Researcher: The target is a two-component system sensor kinase from Gammaproteobacteria, possibly just one domain of it. The site is a mostly helical surface with a few loop residues, and the binder is a nanobody.

Target sequence: MRKLHASGYYALFVDTVPDDVKRLYTEAATSDFAALAQTAHRLKGVFAMLNLVPGKQLCETLEHLIREKDVPGIEKYISDIDSYVKSLL

Starting nanobody: EVQLVESGGGLVQAGGSLRLSCAASGFTFSSAFMGWYRQAPGKQRVVVASIFDNGDPVYANSVKGRFTISRDNAKNTVYLQMNSLKPEDTAVYYCARVDLSSPDNDFSWGQGTQVTVSS

Modeller: All structures and binding effects here are predictions, not measurements, and may be mistaken. Residues are numbered sequentially along each chain, without an antibody scheme. Each step is made from the working design, the best so far, and compared with it.

Researcher: What happens with aspartate in place of both Phe52 in CDR2 and Asn105 in CDR3?

Modeller: Phe52 rests against the target's Arg42, Gly45 and Val46, while Asn105 hydrogen-bonds to its Asn51, Lys56 and Ala48 backbone. The predicted effect is negative. No reliable pose emerges, and this step cannot separate the two mutations.

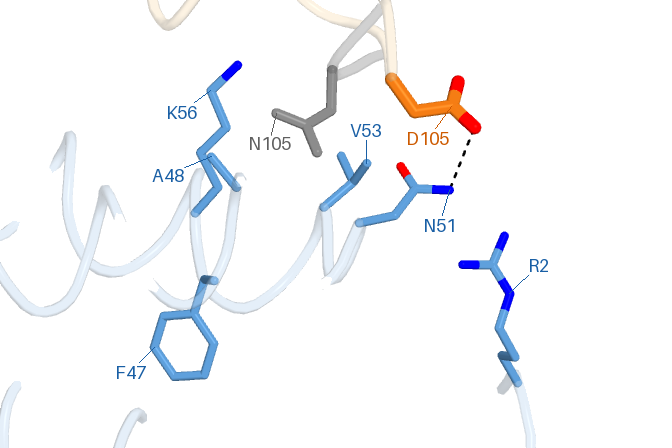
Aspartate (orange) in place of Asn105 (gray), with target residues in blue, including Ala48, Asn51 and Lys56. Here and below, any dashes link polar atoms that lie close in one sampled model; the text counts only contacts that most of the models share.

Researcher: And valine in place of Leu100 with asparagine in place of Asp104, both in CDR3?

Modeller: Leu100's backbone hydrogen-bonds to target Lys56, and Asp104 grazes target Val53. The predicted effect is about neutral, so the working design stays. The pose is uncertain, but a backbone bond and a marginal contact may tolerate such conservative mutations.

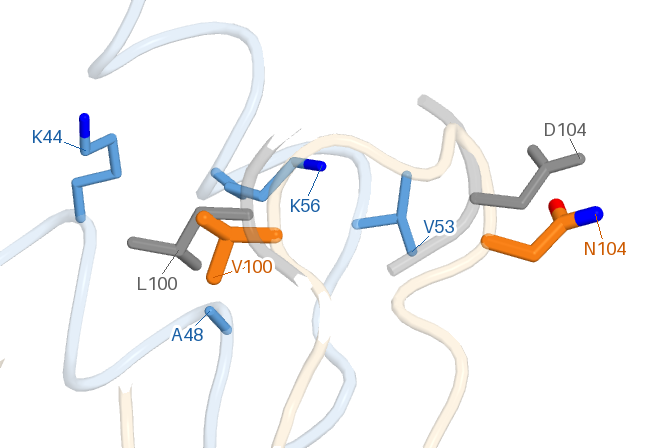
Valine in place of Leu100 and asparagine in place of Asp104, with target Lys44, Val53 and Lys56.

Researcher: What about serine in place of Phe33 in CDR1 and tyrosine in place of Asp53 in CDR2?

Modeller: Phe33 lies against target His41 and Gly45, and Asp53 hydrogen-bonds to that histidine. The variant is less likely to bind, by the model. Its placement is unresolved, though disturbing two partners of His41 could explain the loss.

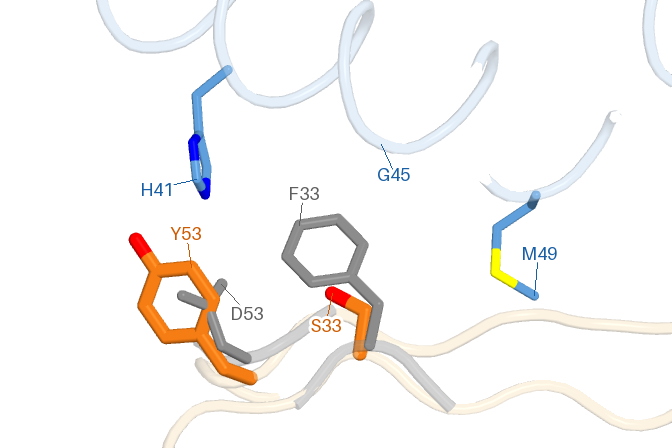
Serine in place of Phe33 and tyrosine in place of Asp53, overlaid on the earlier pose with target His41 and Gly45.

Researcher: Suppose the only mutation is tyrosine in place of Phe33.

Modeller: That adds a hydroxyl to the ring covering target His41 and Gly45. The predicted effect is negative, with no dependable pose. Perhaps the hydroxyl lacks room or a hydrogen-bond partner so close to the helix.

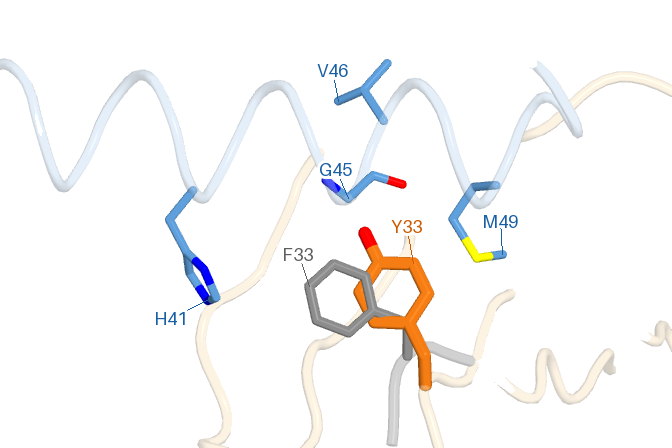
Tyrosine in place of Phe33, with target His41, Gly45 and Met49.

Researcher: In CDR3, how do leucine in place of Val98 and serine in place of Pro103 fare?

Modeller: Val98 sits against target Ala48 and Met49, while Pro103 only brushes target Val53 and Gln57. By the model, binding is less likely. The geometry is unclear; leucine might crowd the interface, or losing proline might loosen the loop.

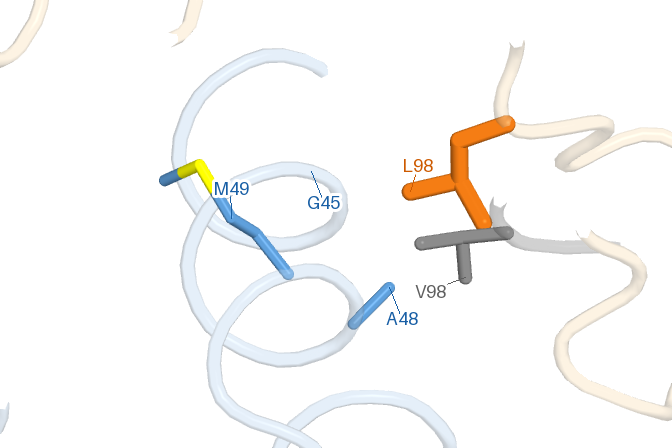
Leucine in place of Val98, with target Gly45, Ala48 and Met49.

Researcher: What does aspartate in place of Asn105 do alone?

Modeller: Asn105 bonds to the target's Ala48 backbone, Asn51 and Lys56, and touches its Val53. The predicted effect is negative. No trustworthy pose shows why, but aspartate lacks the amide's hydrogen-bond donor, which a backbone carbonyl would need. That could also account for the first step.

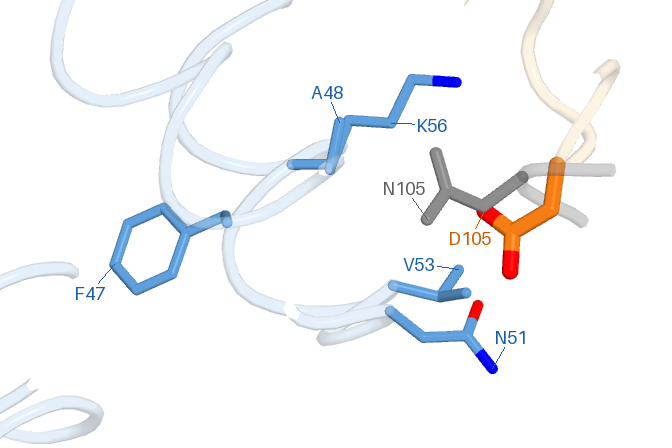
Aspartate in place of Asn105, with target Ala48, Asn51, Val53 and Lys56.

Researcher: And glycine in place of Phe107, in CDR3?

Modeller: Phe107 leans on target Met49 and Asn51. The model rates this variant less likely to bind and cannot place it firmly. Removing the side chain probably sacrifices packing and makes the loop more flexible.

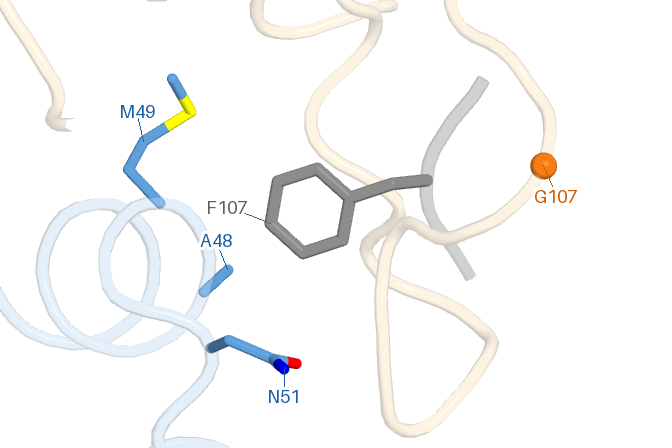
Glycine in place of Phe107, overlaid on the earlier pose with target Ala48, Met49 and Asn51.

Researcher: What about threonine in place of Pro57, in CDR2?

Modeller: Pro57 makes only glancing contact with target Arg42. The predicted effect is positive, and Thr57 enters the working design. It has no consistent target contact, so contacts don't explain the gain. Releasing proline's backbone constraint may help the loop settle.

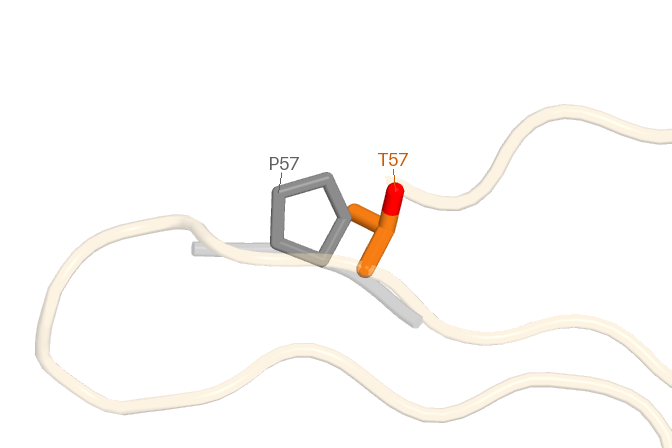
Threonine in place of Pro57, with no target residue near enough to draw.

Researcher: How about arginine in place of Gly35 in CDR1, with tryptophan in place of Phe52?

Modeller: Gly35 scarcely reaches target Met49, and Phe52 covers target Arg42, Gly45 and Val46. This pair is far less likely to bind, by the model. There is no clear pose, but both mutations add bulk, and arginine may bury a charge beside a nonpolar surface.

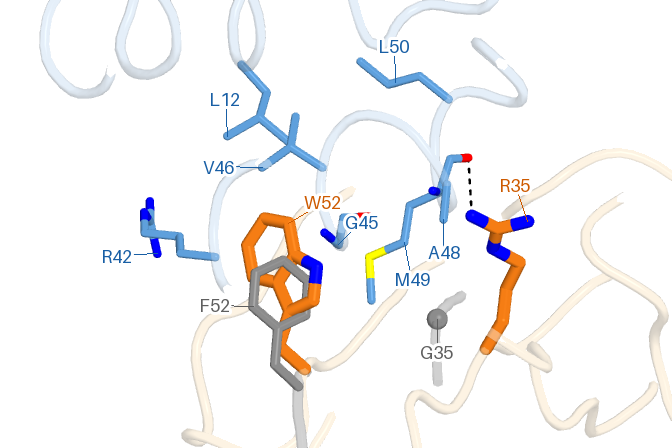
Tryptophan in place of Phe52 and arginine in place of Gly35, with target Arg42, Val46 and Met49.

Researcher: And arginine in place of Phe33 with serine in place of Asp104?

Modeller: Phe33 contacts target His41 and Gly45, whereas Asp104 just skims target Val53. The predicted effect is strongly negative, and the pose is undetermined. Losing the ring seems the likelier cause, given that even tyrosine fares poorly there.

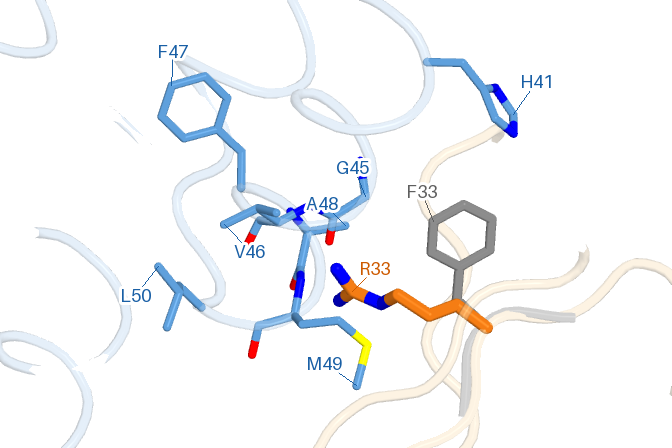
Arginine in place of Phe33, overlaid on the earlier pose with target His41, Gly45 and Met49.

Researcher: What follows from serine in place of Asn105?

Modeller: In this working design, Asn105 bonds to the target's Ala48 backbone and Asn51, and touches its Ala48, Val53 and Lys56. Binding becomes less likely, by the model. Serine still touches Ala48 and Lys56 but makes neither bond, probably because it is too short. The backbone bonds from Leu100 to target Lys56 and Pro103 to target Gln57 also go, as does Phe52's contact with target Gly45, suggesting that asparagine helps position the loop.

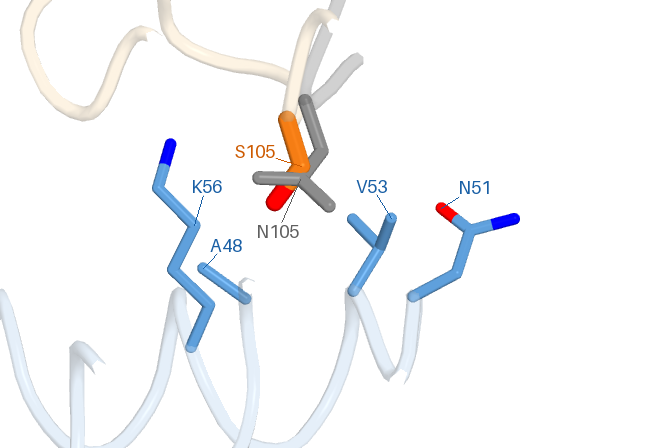
Serine in place of Asn105, with target Ala48, Asn51 and Lys56.

Researcher: What about proline in place of Thr57 and serine in place of Pro103?

Modeller: Thr57 has no persistent contact, and Pro103's backbone bonds to target Gln57. The predicted effect is negative, without a reliable pose. Undoing the threonine gain may be enough to explain it, so serine's share is unknown.

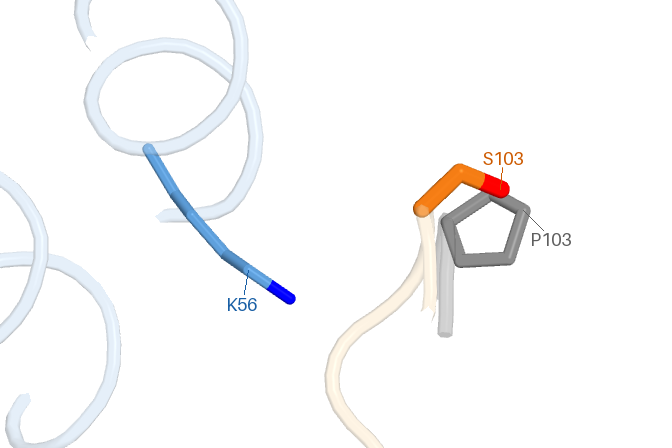
Serine in place of Pro103, with target Lys56.

Researcher: And isoleucine in place of Phe33, with glycine in place of Asp56 in CDR2?

Modeller: Phe33 lies over target His41 and Gly45, and Asp56 lightly touches target Arg42. The model makes binding far less likely and leaves the placement open. A branched side chain may substitute poorly for a flat ring, though glycine could also unsettle CDR2.

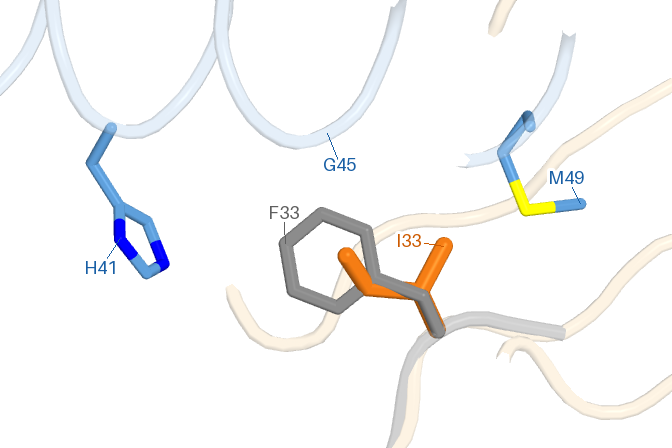
Isoleucine in place of Phe33, overlaid on the earlier pose with target His41, Gly45 and Met49.

Researcher: How do threonine in place of Asp53 and methionine in place of Asp104 fare?

Modeller: Asp53 hydrogen-bonds to target His41, while Asp104 hardly meets target Val53. The predicted effect is strongly negative. Losing the histidine bond is a plausible cause, but there is no firm pose and neither mutation is isolated.

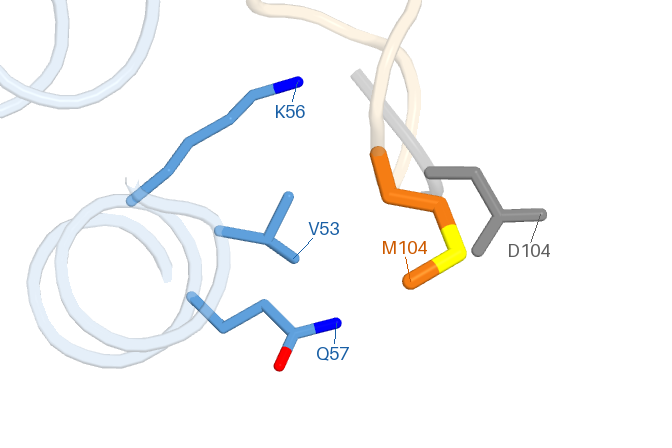
Methionine in place of Asp104, with target Val53, Lys56 and Gln57.

Researcher: What about valine in place of Leu100 with isoleucine in place of Phe107?

Modeller: Leu100's backbone bonds to target Lys56, and Phe107 rests on target Met49 and Asn51. The variant is far more likely to bind, by the model, and both mutations join the working design. Val100 keeps the bond and now lies against target Lys44 and Lys56, while Ile107 retains only Asn51. The binder's Arg45 backbone and Val46 gain contact with target Tyr9, and Phe52 reaches target Met49. Smaller branched side chains may let the nanobody seat better. Valine's earlier neutral pairing hints at isoleucine or the combination, without settling it.

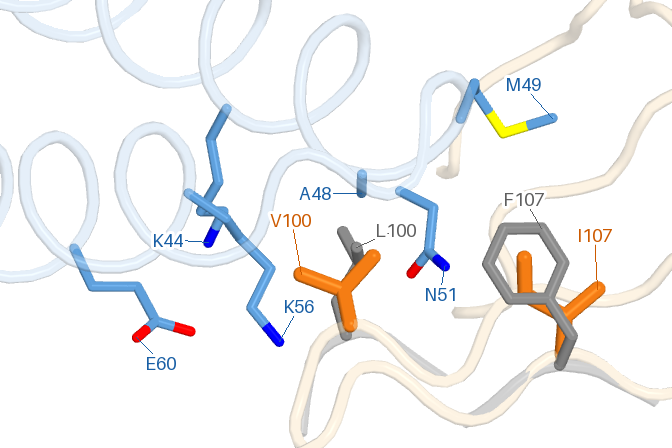
Valine in place of Leu100 and isoleucine in place of Phe107, with target Lys44, Met49, Asn51 and Lys56.

Researcher: And aspartate in place of Phe52 with asparagine in place of Asp104?

Modeller: Phe52 now covers target Arg42, Gly45, Val46 and Met49, and Asp104 grazes target Asn51 and Val53. The predicted effect is positive, so both are kept. Asp52 sits against target His41, and Asn104 only brushes target Asn51. Binder Asp56 gains a hydrogen bond to target Gln38, Val47 reaches target Leu50, and Val58 reaches target Thr16. Backbone bonds to target Tyr9 and Arg42 are lost, along with Val100's contact with target Lys44.

An acid may suit the neighborhood of target His41 and Arg42, although neither mutation can take sole credit. Asp52's earlier setback could reflect the accompanying loss of Asn105.

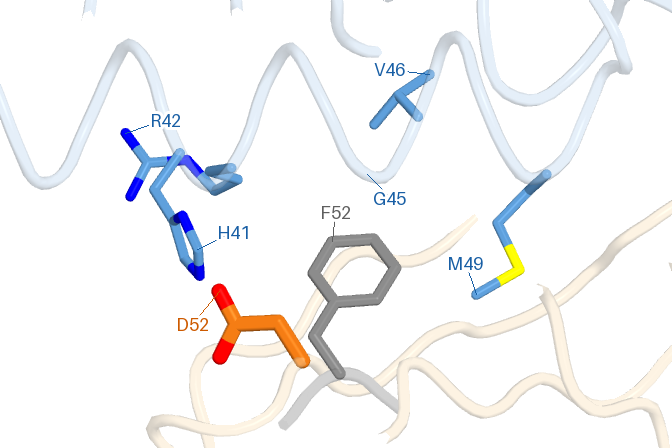
Aspartate in place of Phe52, with target His41, Arg42 and Gly45.

Researcher: In CDR2, what about leucine in place of Ser50 and tryptophan in place of Asp53?

Modeller: Ser50 touches target Met49, and Asp53 bonds to target His41. The predicted effect is strongly negative, with no convincing pose. Both replacements may be too bulky, and tryptophan removes the carboxylate that partners the histidine.

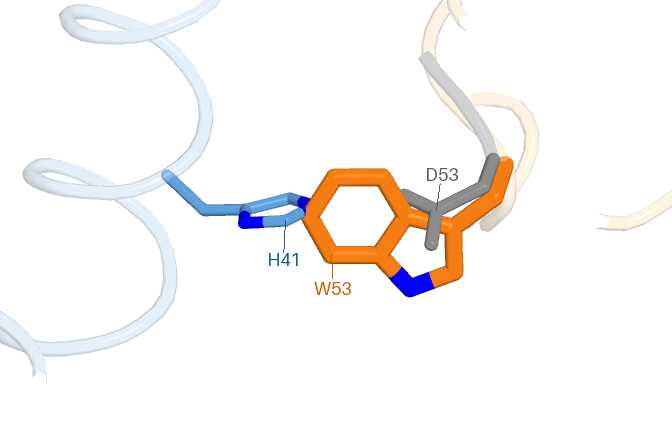
Tryptophan in place of Asp53, overlaid on the earlier pose with target His41.

Researcher: And aspartate in place of Val58 in CDR2, with glutamine in place of Val100?

Modeller: Val58 nestles among target Leu12, Thr16, Arg42 and Val46, and Val100's backbone bonds to target Lys56. By the model, binding is far less likely. Asp58 forms a salt bridge with Arg42 but loses Leu12 and Thr16, while Gln100 keeps the backbone bond. Elsewhere, contacts with target Tyr9 and Leu50 go, as does Asp52's with His41, despite new ones with target Ala48 and Arg42. The salt bridge probably cannot repay putting a charge in a largely nonpolar patch, though glutamine may contribute.

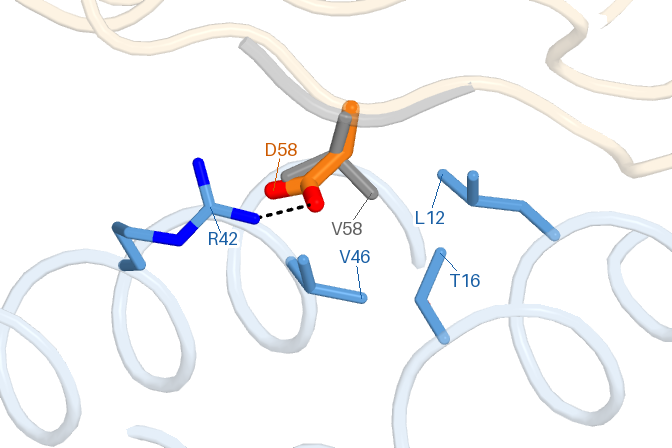
Aspartate in place of Val58, with target Leu12, Thr16, Arg42 and Val46.

Researcher: Which design comes out best overall?

Modeller: The one carrying Asp52, Thr57, Val100, Asn104 and Ile107. By the model, it is far more likely to bind than the start, and its interface is predicted with confidence.

Final nanobody: EVQLVESGGGLVQAGGSLRLSCAASGFTFSSAFMGWYRQAPGKQRVVVASIDDNGDTVYANSVKGRFTISRDNAKNTVYLQMNSLKPEDTAVYYCARVDVSSPNNDISWGQGTQVTVSS

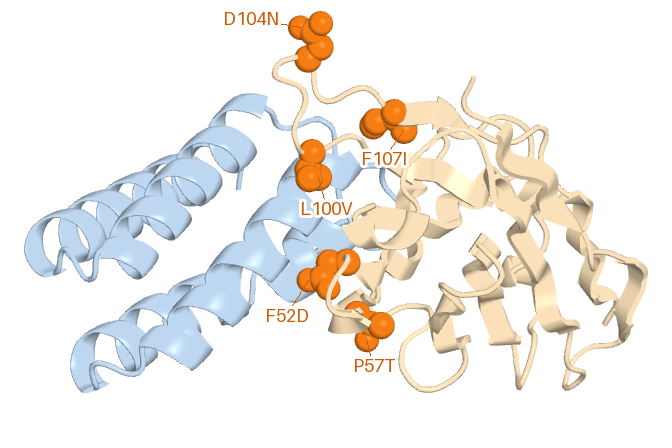
The final complex, with the target pale blue, the binder pale orange and side chains that differ from the start as orange spheres.

Researcher: So what does this target want from a binder?

Modeller: The predictions favor phenylalanine at binder position 33, over target His41 and Gly45, and asparagine at 105, bonding to the target's Ala48 backbone, Asn51 and Lys56. Single mutations support both, as well as threonine over proline at 57 and keeping a side chain at 107.

From paired mutations, and so less certainly, they favor aspartates at 52, 53 and 56, facing target Gln38, His41 and Arg42. They also favor compact nonpolar side chains: valine at 58 by target Leu12, valine at 98 by target Ala48 and Met49, and valine at 100 together with isoleucine at 107. The framework's Tyr37 and Asn61 hydrogen-bond to the target's Met49 backbone and Asp15 respectively, though no step tests them.

The predictions argue against replacing Phe33 or Asn105 even with close relatives and, more tentatively, against charge at 58 or added bulk at 35, 50 and 98, around the target's Met49.